# Tuning a minibinder against a DUF2188 protein

The target is a DUF2188 domain-containing protein from Halobacteria, and the sequence used here may represent a single domain of it.

Target sequence: MDWTHEERDDGAVWSRSDRNAFVRLRHTADDRWAVTLDRLEQAPDGETYRHETFEEREAAERQAEEWRSA

The binder is a 93-residue minibinder that starts as: SEELLEFLQARQEIISEALDLVADKFGITDPEELAILRRLMRLVVRMAFESGNYEIPSVEEAKEKYGDAFEKWYGKLSEEQREAFRELVKKAQ

The site spans the target's strands and neighbouring loops. The strands present aromatic side chains (F22, Y49, H51) beside charged ones (R24, R26, D38), while the loops supply N20, L40 and E41. The binder faces this surface with helices 1 and 2.

All structures and binding effects here are computational estimates that only experiments could confirm. Each candidate carries one mutation and is compared with the parent sequence, meaning the best design so far. From here on, target residues are marked as such, and all others belong to the binder.

## Along helix 2

Problem: What does P31G do near the start of helix 2?

Solution: It is predicted to strengthen binding greatly. Proline and glycine both only graze target Y49 and H51, so local contacts do not explain the gain. Elsewhere, Q9 gains contact with target R19 and R42 with target D45, while R38 loses a hydrogen bond to the backbone of target R39. P31G enters the parent sequence.

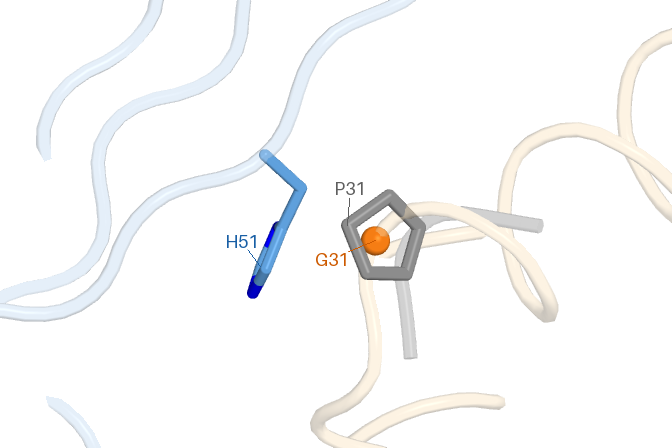
P31G near target H51, with the old side chain in gray, the new one in orange and target residues in blue. Throughout, dashed lines are the polar contacts of just the one model drawn; a bond that most other predictions lack is treated as absent in the text.

Problem: How does R42N, farther along helix 2, fare?

Solution: This candidate underperforms badly in silico. Arginine lies against target D45, G46 and E47 and hydrogen-bonds to that glycine's backbone. Asparagine may be too short to reach this loop, but the new complex cannot be modelled reliably.

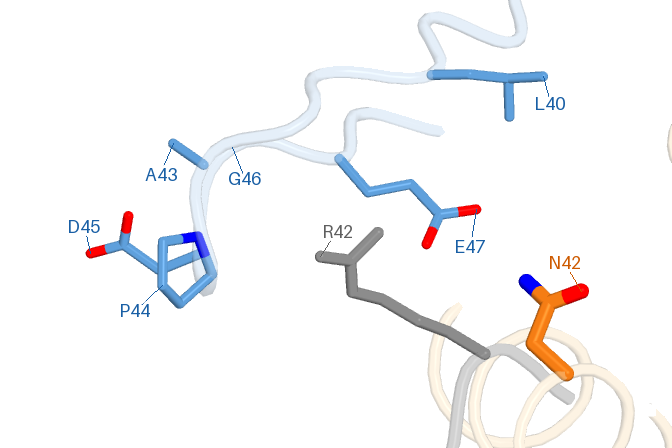
R42N with target L40, D45, G46 and E47.

## Helix 1 across the strands

Problem: What follows from E13P in helix 1?

Solution: Predicted affinity is higher. Proline rests on target F22 as glutamate does, and its nonpolar ring may suit that aromatic surface better. Q9 gains a hydrogen bond to target R19, R38 recovers its bond to the backbone of target R39, and R46 forms a salt bridge with target E41, although Q12 and R42 give up contacts. E13P is carried forward.

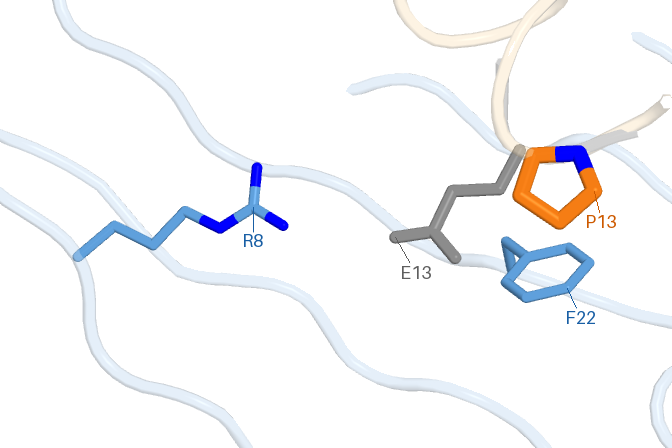
E13P beside target R8 and F22.

Problem: What is the effect of S16D, midway along helix 1?

Solution: It is expected to hurt severely. Serine hydrogen-bonds to target R24 and D38, whereas the aspartate candidate has no dependable placement. A larger, negative side chain would plausibly crowd and repel target D38.

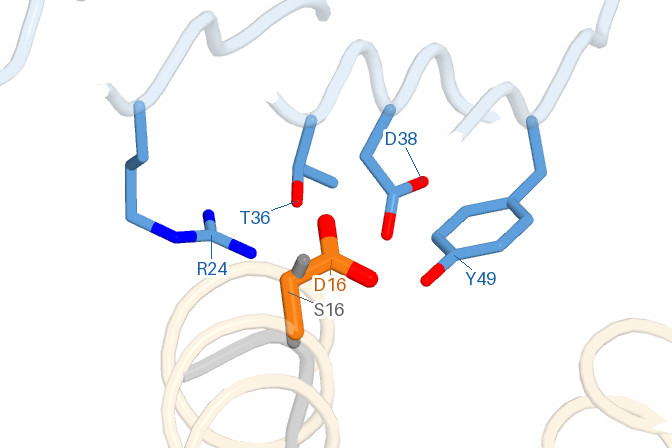
S16D laid onto the parent's pose, with target R24, T36, D38 and Y49.

## Helix 2 over the strands

Problem: How does R38K, in the middle of helix 2, compare?

Solution: It is inferior by the score. Lysine keeps arginine's salt bridges with target D38 and E47 and its contact with target Y49. It loses the packing against target D38 and the hydrogen bond to the backbone of target R39, which suggests that arginine's flat, branched tip offers more than charge.

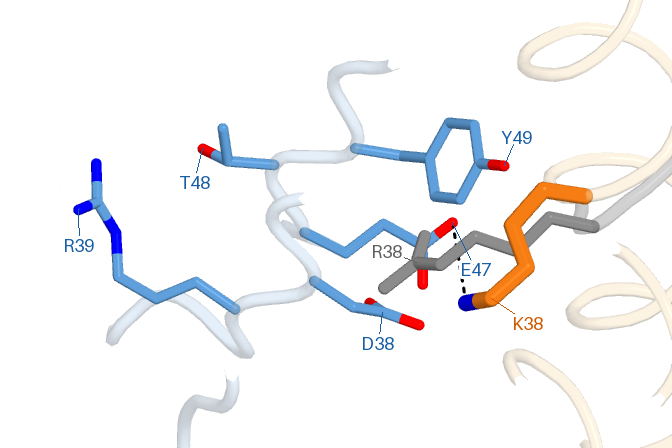
R38K among target D38, R39, E47 and Y49.

Problem: What happens with L34Y, one turn earlier?

Solution: Predicted affinity is much lower. Both side chains lie against target Y49 and H51, but with tyrosine S16 loses its hydrogen bonds to target R24, even as other contacts form. The larger ring may disturb how helix 1 sits.

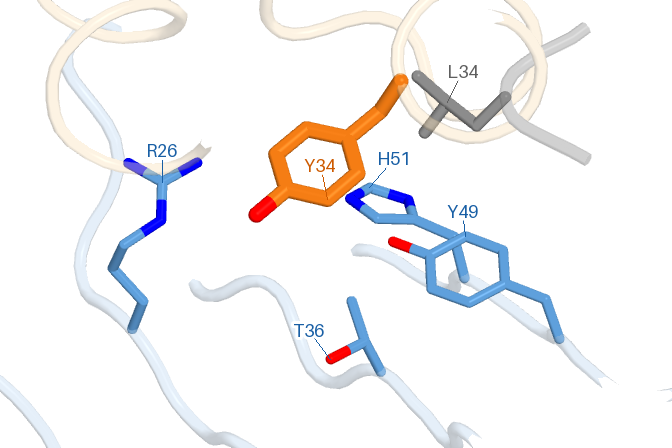
L34Y with target R26, T36, Y49 and H51.

## The target's loops

Problem: What does Q9Y do early in helix 1?

Solution: It is predicted to weaken binding sharply. Glutamine hydrogen-bonds to target R19 and N20 while touching target L40. Tyrosine retains only the leucine contact, so the amide's bonds to the loop probably matter.

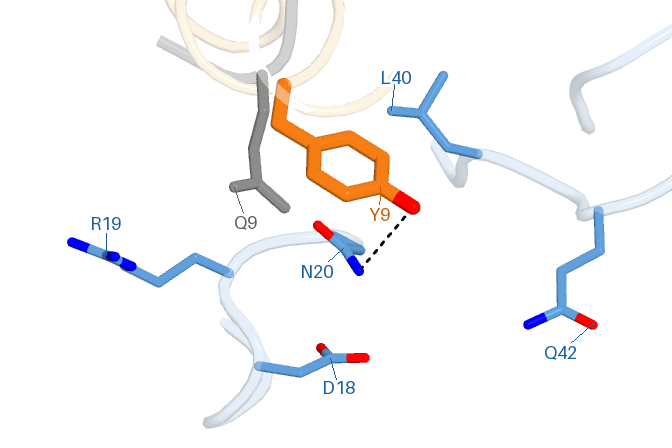
Q9Y near target R19, N20, L40 and Q42.

Problem: Where does R42Y in helix 2 rank?

Solution: It is about level by the score. Arginine's salt bridge, which in this parent is with target E47, gives way to tyrosine packing against target L40. The exchange appears even, and the parent sequence keeps arginine.

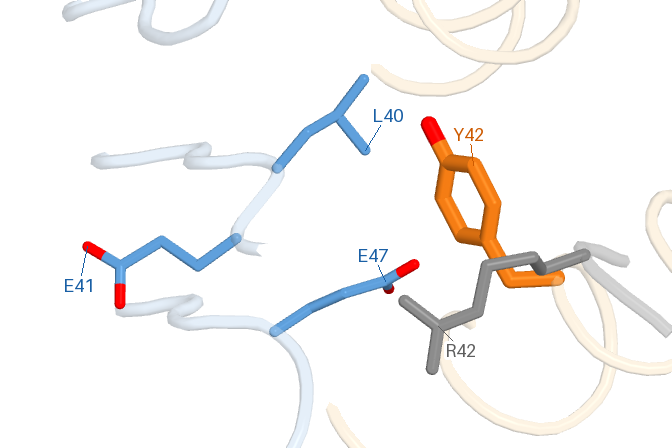
R42Y with target L40, E41 and E47.

## The centre of the site and its flanks

Problem: What comes of S16Y in helix 1?

Solution: The candidate is far inferior by the score. Serine fits against target R24 and D38, but tyrosine yields no trustworthy arrangement. Taken with S16D, this suggests that the position has room only for a small side chain.

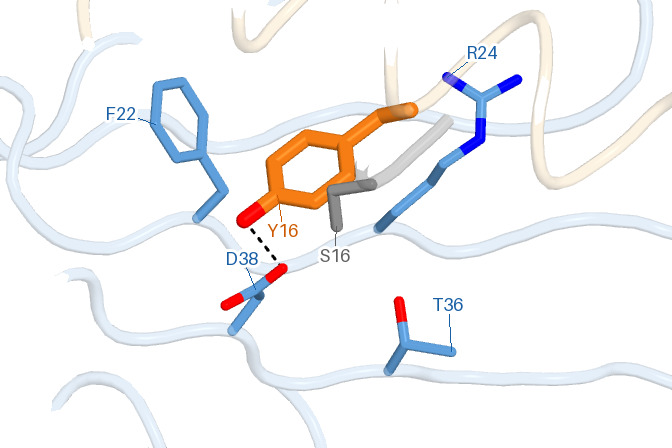
S16Y among target F22, R24, T36 and D38.

Problem: How does helix 2 respond to R38E?

Solution: Predicted affinity falls steeply. Arginine pairs with the acidic target residues D38 and E47, and glutamate would put a negative charge beside them. Repulsion is the likely cause, though the modelled complex is too uncertain to show it.

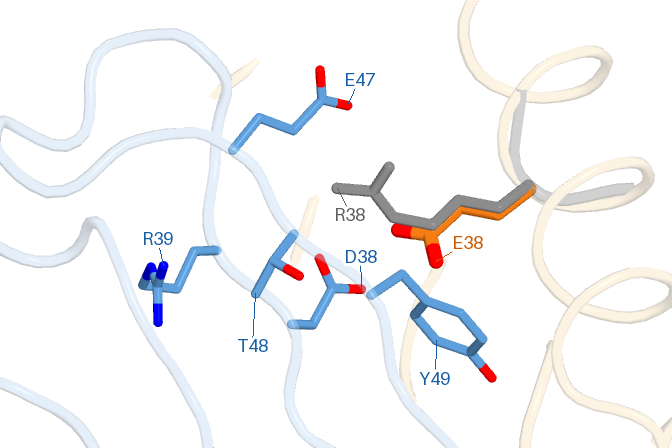
R38E laid onto the parent's pose, with target D38, R39, E47 and Y49.

Problem: What does L34Q change in helix 2?

Solution: It underperforms by a wide margin in silico. Glutamine keeps leucine's contact with target H51 but leaves target Y49. The binder shifts, and Q12 no longer packs against target D38 or L40. A polar amide seems a poor match for this aromatic patch.

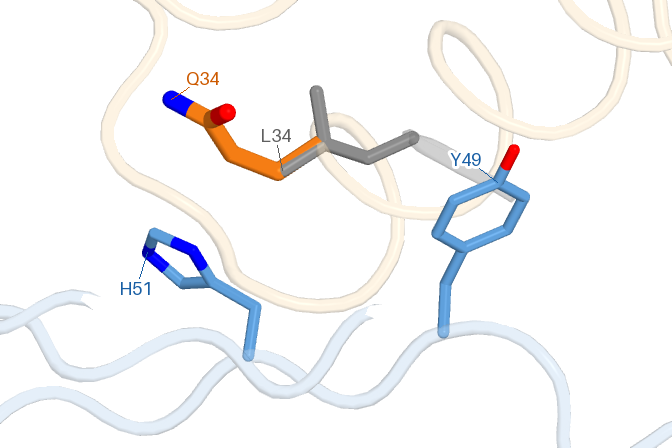
L34Q beside target Y49 and H51.

Problem: What is the result of E17R in helix 1?

Solution: Binding is predicted to weaken greatly. Glutamate forms a salt bridge with target R8 and leans on target R24, while arginine merely brushes the latter. P13 also loses contact with target F22, and S16 its hydrogen bond to target D38. The target's arginines probably repel the added positive charge.

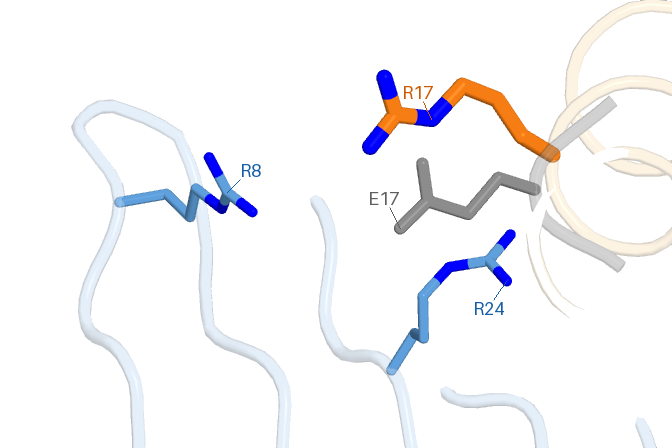
E17R with target R8 and R24.

## Helix 2 around target Y49

Problem: How does R38L perform?

Solution: It underperforms in silico. Leucine still touches target Y49 but cannot make arginine's salt bridges or its bond to the backbone of target R39. R42 picks up a salt bridge with target D38, which may cushion the loss. Removing the charge here costs less than reversing it.

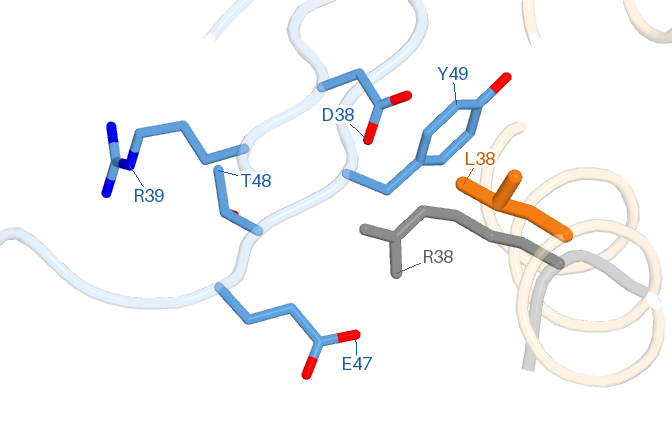
R38L among target D38, R39, E47 and Y49.

Problem: What about L34I, which swaps leucine for its isomer?

Solution: This mutation is expected to hurt a great deal. Isoleucine meets target Y49 and H51 as leucine does, and only the packing of Q12 against target D38 disappears. The contacts hardly explain so large a drop. With tyrosine and glutamine also disfavored, leucine's exact shape may be what counts.

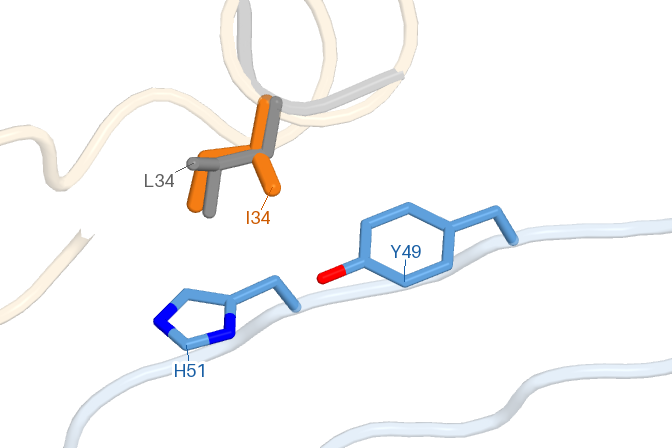
L34I next to target Y49 and H51.

Problem: What does A35Y do at the neighbouring position?

Solution: Predicted affinity is far lower. Alanine sits at the fringe of target Y49, while tyrosine finds no stable partner on the target, and R42 loses its salt bridge with target E47. The ring apparently adds bulk without useful packing.

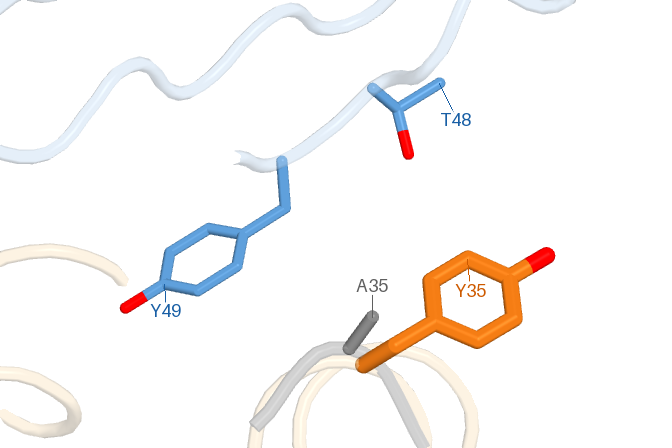
A35Y near target T48 and Y49.

## The edges of the interface

Problem: How does R42M in helix 2 compare?

Solution: It outperforms the parent sequence in silico. Methionine gives up the salt bridge with target E47 and only skims target L40. Elsewhere, L8 now meets target L40, D24 meets target A29 and A35 meets target Y49, while hydrogen bonds from S16 to target D38 and from D20 to target T36 are lost. The benefit may therefore come indirectly, from how the helices settle. R42M joins the parent sequence.

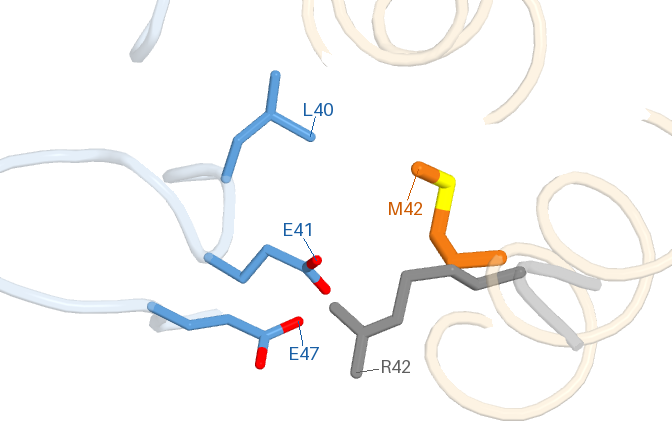
R42M with target L40, E41 and E47.

Problem: What follows from D24Q, late in helix 1?

Solution: The candidate is inferior by the score. Contact with target A29 remains, but the salt bridge with target R26 becomes a hydrogen bond, and D20 stops packing against that arginine. Binder R39 gains a salt bridge with target E47, which apparently does not make up for the missing negative charge.

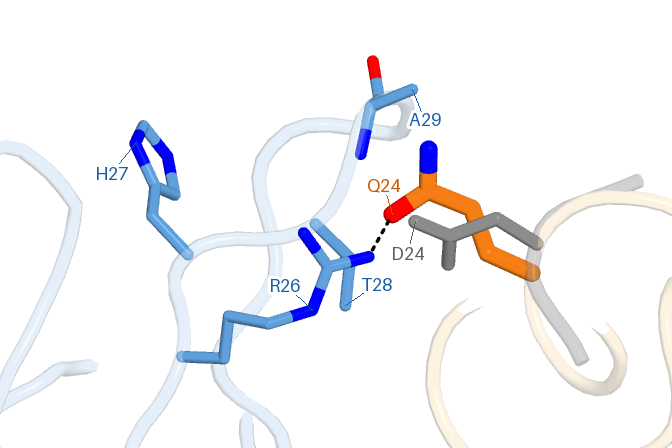
D24Q beside target R26, H27, T28 and A29.

## The interface as a whole

The best design overall combines P31G, E13P and R42M. Its predicted affinity is far higher than that of the start, and its interface is modelled with confidence.

Final sequence: SEELLEFLQARQPIISEALDLVADKFGITDGEELAILRRLMMLVVRMAFESGNYEIPSVEEAKEKYGDAFEKWYGKLSEEQREAFRELVKKAQ

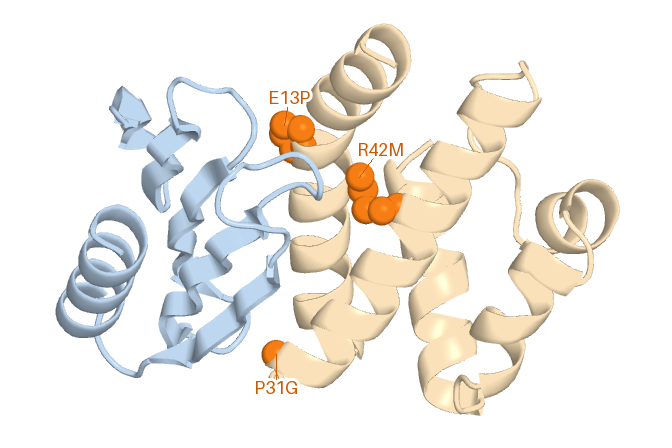
The final complex, with the target in pale blue, the binder in pale orange and side chains that differ from the start as orange spheres.

On helix 1, the predictions favor a hydrogen-bonding glutamine at position 9 beside target R19 and N20, proline over glutamate at 13 against target F22, and a small serine at 16 near target R24 and D38. Acidic side chains at 17 and 24 complement target R8 and R26. Q12 and D20 are also closely engaged in the model, though no candidate tests them.

On helix 2, they favor leucine at 34 against target Y49 and H51, a compact alanine at 35, and arginine at 38 to pair with target D38 and E47. Glycine is preferred to proline at 31. Position 42 needs no charge but seems to want a sizeable side chain: methionine does best, tyrosine matches arginine, and asparagine falls far behind.

The changes to avoid, by these predictions, are added bulk at 9, 16 or 35, a reshaped side chain at 34, and loss of charge at 24 or 38. Charges that match the neighbouring target surface are strongly disfavored, whether negative at 16 and 38 or positive at 17.